A tryptophan sits among hydrophobic side chains and several glutamates on a largely helical face of the ribonuclease VapC from Bacteroidota. This face is the target of a 120-residue nanobody. Every structure and effect on binding here is computed by a model, and none is measured.

Target sequence: MSDERVLVDTNVLIHQINGDAAIEKLLQGKKVHISFITEVELLSFPGYTVEERAAVKAWLKEFVISDVNAGIKTIAIDLRSRYHLKLADAFVAATAAHWHIPLITQDKHFRKLKGEVELREV

Starting nanobody: EVQLVESGGGLVQAGGSLRLSCAASGFDVSYHYITWYRQAPGKEREWVAAITFSGSLDYADSVKGRFTISRDNSKNTVYLQMNSLKPEDTAVYYCNVLGADDYRVPFGYWGQGTQVTVSS

Here is the predicted structure of the unmutated complex.
């Protein structure tokens, strides 16, 4: 089993859950991390029944979920200030930078961060 | 159209075995997170076992060592082999697959369930 760690954004997880074979091949054998931002986004739909939220929550246990800490906040402040990032994007990028792991994303908004975070565009 | 059909339930004596099937259509079981749940009368639906995206098998503590989840990609079917059954395993068993619609909100597709009754 690979020890490589990667961080994915919410859209990448949406493709995985929908059975995207290319995304599954990309993530196979890796330790997949997500930001607490992604956890909040996926669990916060107000229309969930108890069973639906529980099923999504069980799925998210497959991932290493990174909560905010002081280091992540410091990096998020810096990136948001310098690159004019939306708050959610700043925390996602800061999480990847803090743990020194690649960010896998389809979001072109992260391209301006190539000097700050290792990006793997998909 | 995504569809899940559970089968293989029935009445069995304590200590016995059953194999449940979850036949899937409208998606490929090899690329999805698929889970067995169960619901006893008057209780909330309880997670039982899953095949994770990595292909790892995960189980609730209450069934570890007794239940085995597996899949047959050629039949697009997931199984739950249940051994050493106890009366507390009595429940309707459901399979579940997650997906997301055009609104990018995860949601579950559920089968109609299959009844397992374990007599003492």
């Amino acid at each position: 089993m690979s020890d490589e760690r990667v961080l994915v954004d919410t859209n990448v997880l949406i493709h995985q859950i929908n059975g995207d074979a290319a995304i599954e091949k990309l993530l196979q054998g890796k330790k997949v991390h997500i930001s607490f931002i992604t956890e909040v986004e996926l669990l916060s739909f107000p229309g969930y029944t108890v069973e639906e939220r529980a099923a999504v929550k069980a799925w998210l246990k497959e991932f290493v979920i990174s909560d905010v800490n002081a280091g992540i906040k410091t990096i998020a402040i810096d990136l948001r200030s310098r690159y004019h990032l939306k708050l959610a994007d700043a925390f996602v990028a800061a999480t990847a930078a803090h743990w020194h792991i690649p960010l896998i994303t389809q979001d072109k908004h992260f391209r301006k961060l190539k000097g700050e975070v290792e990006l793997r565009e998909v | 159209e995504v569809q899940l059909v559970e089968s293989g339930g029935g009445l069995v004596q304590a200590g016995g075995s059953l194999r449940l099937s979850c036949a899937a259509s409208g998606f490929d079981v090899s690329y999805h997170y698929i889970t067995w749940y169960r619901q006893a009368p008057g209780k909330e639906r309880e997670w039982v076992a899953a095949i994770t995206f990595s292909g790892s098998l995960d189980y609730a503590d209450s069934v570890k060592g007794r239940f085995t989840i597996s899949r047959d990609n050629s039949k697009n079917t997931v199984y739950l082999q249940m051994n050493s059954l106890k009366p507390e395993d009595t429940a309707v068993y459901y399979c579940n697959v997650l997906g997301a619609d055009d609104y990018r909100v995860p949601f579950g597709y559920w089968g109609q369930g299959t009844q397992v009754t374990v007599s003492s």

Residues are numbered sequentially along each chain, without an antibody numbering scheme. Each variant mutates the baseline, meaning the best nanobody so far.

Q: Binder His32 hydrogen-bonds to the backbone of target Ile17, while binder Phe53 lies against target Gln16, Ile17, Glu24, Trp59 and Glu62. What does H32D/F53N do?

A: Predicted binding is far weaker, and the baseline stays. The variant cannot be placed reliably. Either the new charge or the lost ring contacts could be responsible.

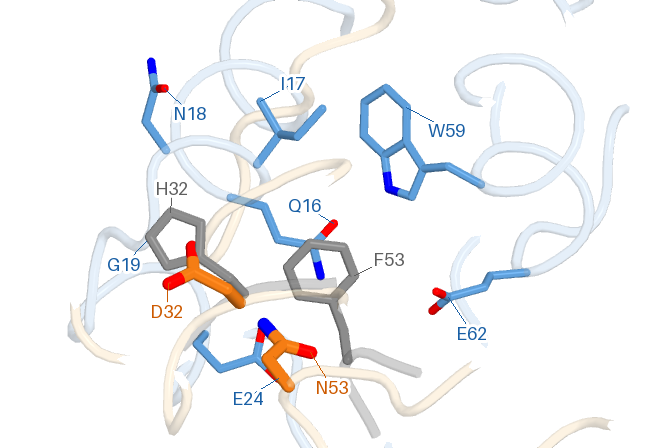
H32D/F53N is overlaid on the earlier pose, with old side chains gray, new ones orange and target residues, including Ile17, Trp59 and Glu62, blue. Dashes in these pictures mark polar contacts in a single prediction; some don't hold up in repeat predictions, and the text doesn't count them.

Q: In CDR2, binder Thr52 only grazes target Glu62. How does T52N fare?

A: It is a better predicted binder and becomes the baseline. Asn52 hydrogen-bonds to Glu62, probably because its amide reaches farther than the threonine hydroxyl. Binder Tyr33 also gains a hydrogen bond to the backbone of target Ala58.

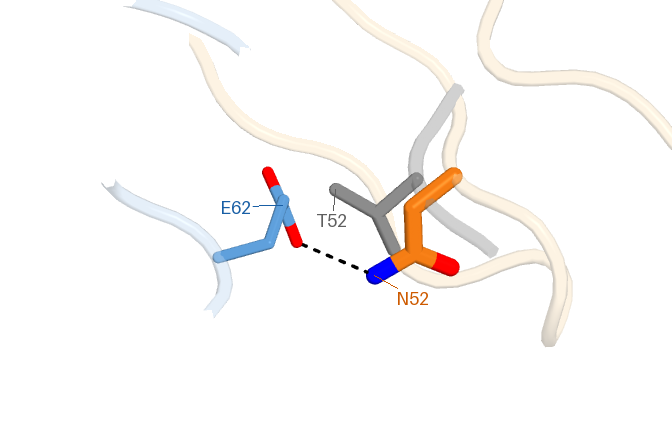
T52N is shown with target Glu62.

Q: Nearby, binder Ser54 makes a backbone hydrogen bond to target Glu24. What follows from S54D?

A: Predicted binding is greatly reduced, so Ser54 stays. No dependable pose emerges. Repulsion from target Glu24 and Glu62 is plausible in this setting, but there are no contacts to confirm it.

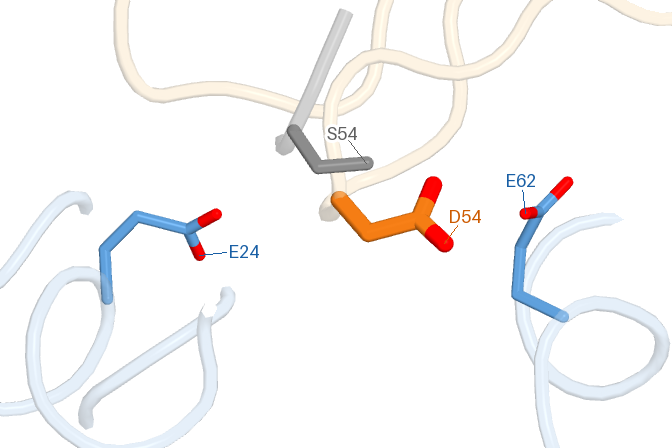
S54D is overlaid on the earlier pose beside target Glu24 and Glu62.

Q: In CDR3, binder Asn96 brushes target Ala55. Binder Pro106 nestles among target Ile14, Ile17, Leu42 and Val56, its backbone bonding to target Tyr48. What about N96T/P106L?

A: Predicted binding is about the same, and neither mutation is kept. The nanobody adopts a different pose, in which Thr96 has no consistent partner and Leu106 just reaches target Glu52. A similar outcome can thus conceal a different interface.

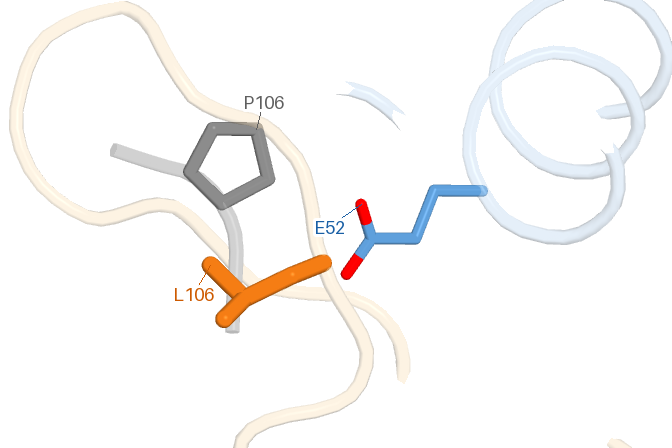
P106L appears near target Glu52, with the old binder overlaid on the new pose.

Q: Also in CDR3, binder Arg104 hydrogen-bonds to target Asn11 and rests on target Ile14, whereas binder Phe107 makes no lasting contact. What does R104G/F107R bring?

A: Predicted binding is stronger, and both mutations carry forward. Gly104 hardly meets the target, but Arg107 forms a salt bridge with target Glu52, and the backbone of binder Gly108 bonds to the same glutamate. Charge pairing is the likely benefit, though added flexibility at 104 may contribute.

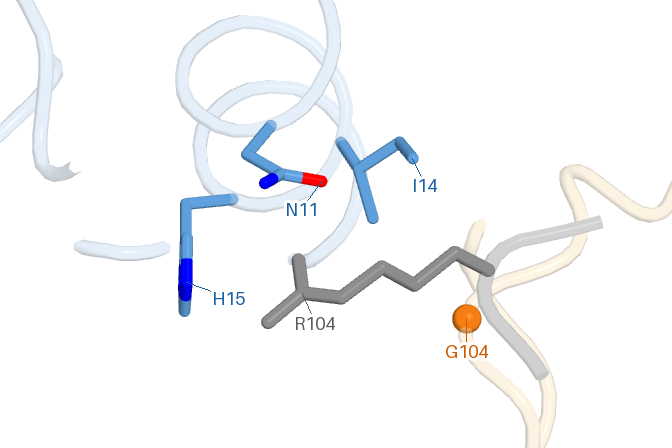
R104G is shown with target Asn11, Ile14 and His15.

Q: Binder Ser54 now only skims target Glu24. What does S54D do on this baseline?

A: Predicted binding is essentially unchanged, and serine stays. Asp54 sits near the like charge of target Glu62, which loses its hydrogen bond to binder Asn52 but gains one to the backbone of binder Phe53. These changes may offset each other. Evidently a mutation's cost depends on the surrounding design.

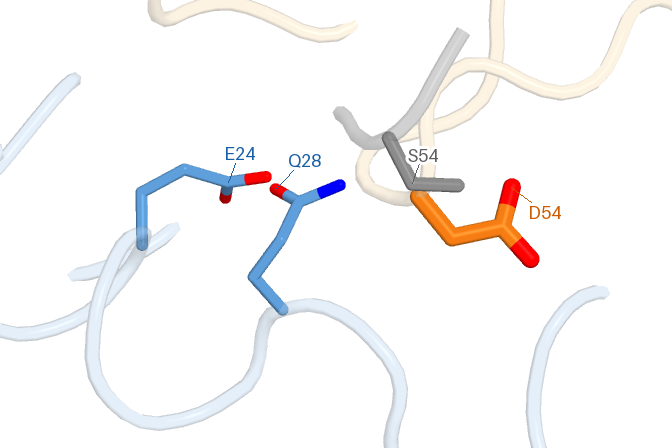
S54D is shown with target Glu24 and Gln28.

Q: Binder Phe53 covers target Gln16, Ile17, Glu24 and Trp59, and binder Pro106 meets target Leu42, Phe45 and Tyr48. How does F53I/P106E compare?

A: It is a far poorer predicted binder and is dropped. The model finds no convincing pose. A carboxylate at 106 would probably suit its hydrophobic neighbors badly, although the effect of Ile53 cannot be separated out.

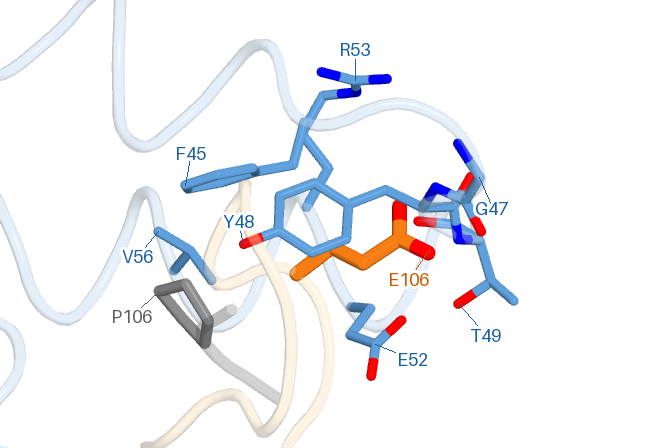
P106E is overlaid on the earlier pose near target Phe45, Tyr48, Glu52 and Val56.

Q: Binder Asn96 lightly contacts target Ala55, and binder Arg107 pairs with target Glu52. What happens with N96D/R107H?

A: Predicted binding is much weaker, so the baseline stands. Asp96 remains marginal, while His107 offers Glu52 a hydrogen bond in place of the salt bridge. Histidine is mostly neutral, so both mutations make the binder more negative, which likely suits this acidic patch poorly.

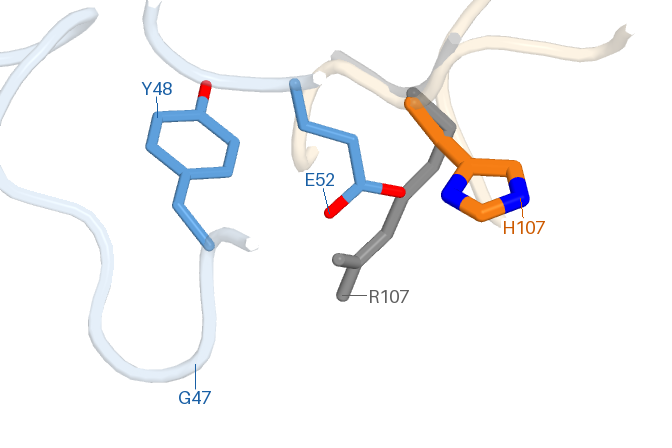
R107H is shown with target Gly47, Tyr48 and Glu52.

Q: Binder Gly108 in CDR3 bonds to target Glu52 through its backbone. What is the effect of G108E?

A: Predicted binding is sharply reduced, and glycine stays. Glu108 presses against target Glu52 and Ala55, and the backbone bond disappears. Placing one carboxylate beside another is the probable cause.

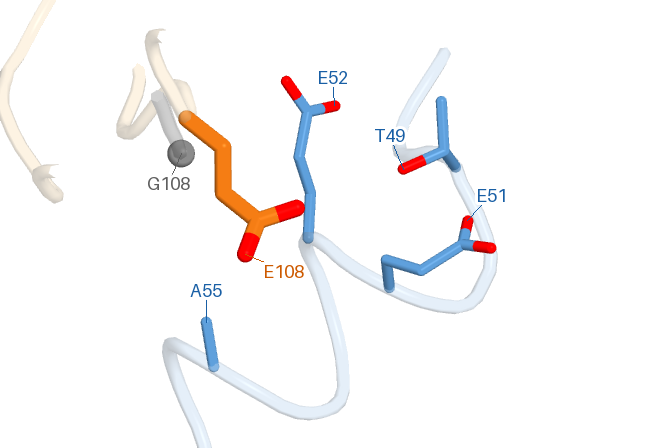
G108E is shown with target Glu51, Glu52 and Ala55.

Q: In CDR1, binder Tyr33 bonds to the backbone of target Ala58 and leans on target Trp59 and Glu62. In CDR3, binder Gly99 grazes target Ile17 and Asn18. Where does Y33R/G99Y lead?

A: The variant is a poorer predicted binder and is set aside. Arg33 forms a salt bridge with Glu62, but binder Asn52 loses its hydrogen bond there, and Tyr99 adds little contact. The bridge may not repay the lost bonds and aromatic packing, though bulk at 99 could also matter.

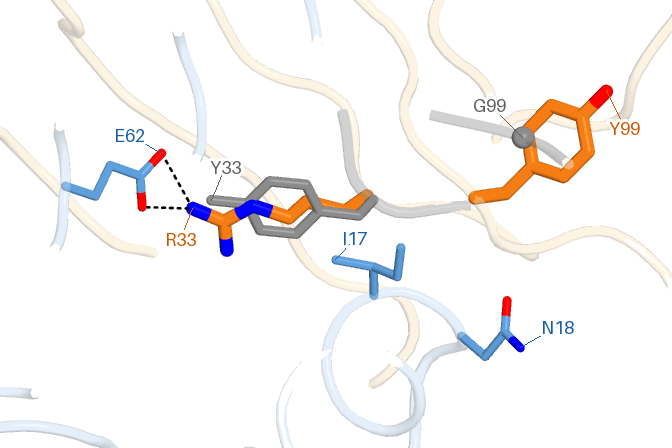
Y33R/G99Y appears with target Ile17, Asn18 and Glu62, with the old binder overlaid on the new pose.

Q: Binder Gly108 still has its backbone bond to target Glu52. What does G108Y change?

A: Predicted binding stays about level, and the mutation is not kept. Tyr108 preserves the bond and lies along target Glu51, Glu52 and Ala55, while binder Tyr33 and Asn52 lose contacts with target Glu62. Since a large ring fits, glutamate's earlier cost probably comes from charge more than size.

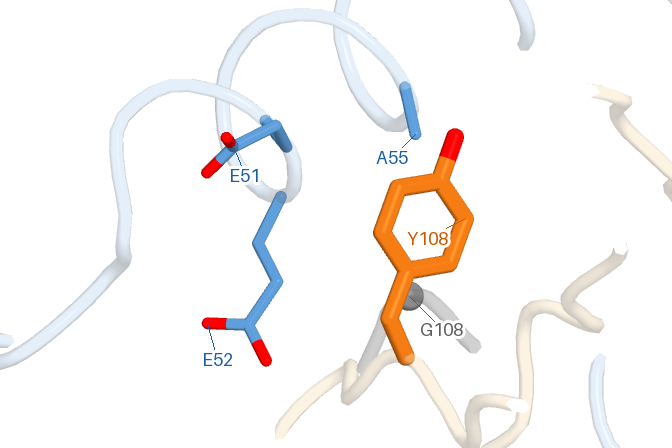
G108Y is shown with target Glu51, Glu52 and Ala55.

Q: In CDR1, binder His32 bonds to the backbone of target Ile17 and touches target Asn18 and Gly19, while binder Gly108 bonds to target Glu52. What comes of H32R/G108A?

A: Predicted binding is improved, giving a new baseline. Arg32 retains the Ile17 bond and the Asn18 contact. Ala108 keeps its backbone bond and adds packing against Glu52, and binder Pro106 gains target Ile14 and Trp59. Extra positive charge or a steadier CDR3 could explain the gain, but neither mutation is tested alone.

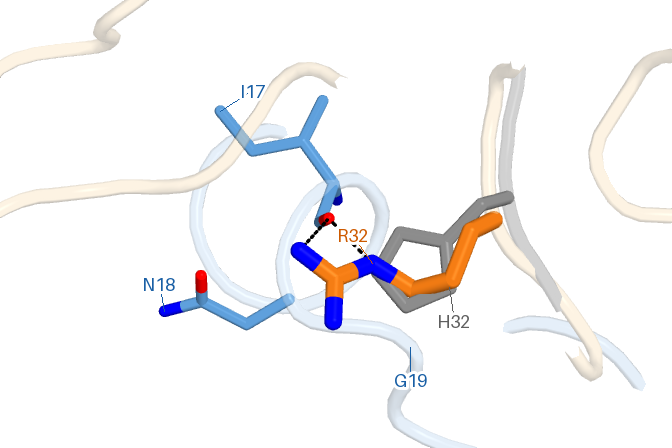
H32R is shown with target Ile17, Asn18 and Gly19.

Q: Binder Tyr33 rests on target Trp59 and Glu62, and binder Arg107 bridges to target Glu52. How does Y33R/R107S turn out?

A: Predicted binding is weaker, and the baseline holds. Arg33 touches Trp59, bonds to the backbone of target Ala58 and pairs with Glu62, while binder Asn52 again loses its hydrogen bond. Ser107 scarcely reaches Glu52. The new salt bridge apparently does not make up for these losses.

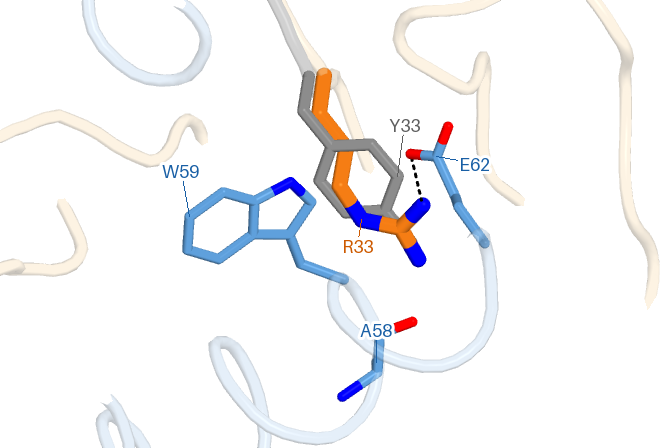
Y33R is shown with target Ala58, Trp59 and Glu62.

Q: Binder Phe53 contacts target Gln16, Ile17, Glu24 and Trp59. Binder Pro106 sits among target Ile14, Ile17, Leu42, Phe45 and Trp59. What results from F53G/P106L?

A: This is a better predicted binder, and it becomes the baseline. Leu106 fits against target Leu42, Val56 and Trp59 and keeps the backbone bond to target Tyr48. Gly53 makes little contact, but binder Tyr33 now reaches Ile17, and the backbone of binder Ser54 bonds to Glu24. Removing the ring may let its neighbors settle closer while leucine fills the hydrophobic patch. The earlier variant with P106L shows no gain, so context probably matters.

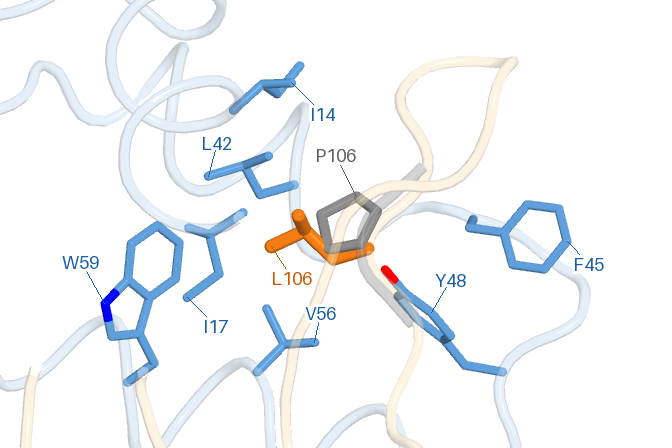
P106L is shown with target Leu42, Tyr48, Val56 and Trp59.

Q: Binder Ser54 now has that backbone bond to target Glu24 and also touches target Gln28. What about S54N?

A: Predicted binding is practically unchanged, and serine remains. Asn54 keeps the bond and lies against Glu24. A bond made by the backbone presumably works with either neutral side chain.

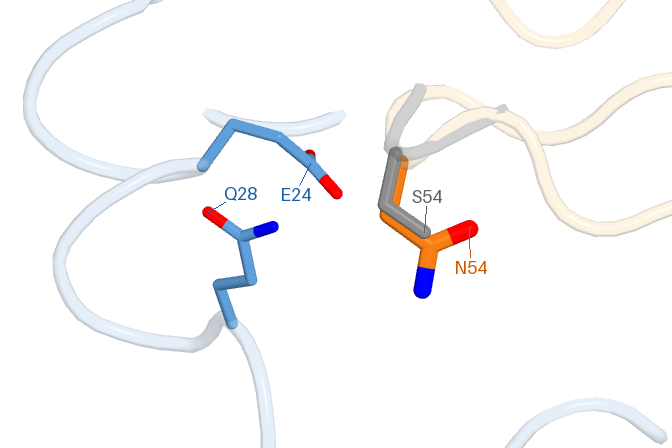
S54N is shown with target Glu24 and Gln28.

The best design carries H32R/T52N/F53G/R104G/P106L/F107R/G108A. It is a far better predicted binder than the starting nanobody, and its interface is modelled with confidence.

Final sequence: EVQLVESGGGLVQAGGSLRLSCAASGFDVSYRYITWYRQAPGKEREWVAAINGSGSLDYADSVKGRFTISRDNSKNTVYLQMNSLKPEDTAVYYCNVLGADDYGVLRAYWGQGTQVTVSS

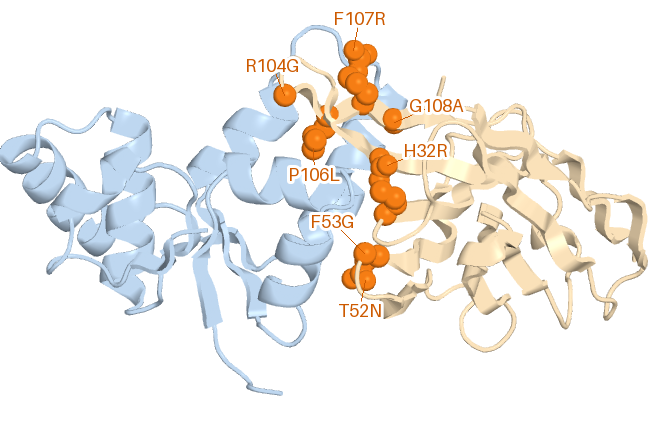
The final complex shows the target in pale blue and the binder in pale orange, with side chains that differ from the start as orange spheres.

What, then, does this target want? The predictions favor hydrophobic side chains over the patch around target Trp59. Binder Tyr33, Leu98 and Leu106 all meet that tryptophan, and binder Val105 covers target Phe45 and Tyr48. The ring at binder position 53 is dispensable, at least when glycine there accompanies Leu106.

Around this patch, the predictions favor polar partners: binder Asn52 for target Glu62, binder Arg107 for target Glu52, and arginine or histidine at binder position 32 for the backbone of target Ile17. Small binder residues, Ser54, Ala100 and Ala108, supply backbone bonds to target Glu24, Asn18 and Glu52, respectively.

The predictions mostly disfavor added acidic side chains on the binder. This is clearest at 108, depends on the baseline at 54, and is seen only in paired mutations at 32, 96 and 106. Variants that give up Arg107 or replace Tyr33 with arginine are also poorer predicted binders, though each carries a second mutation.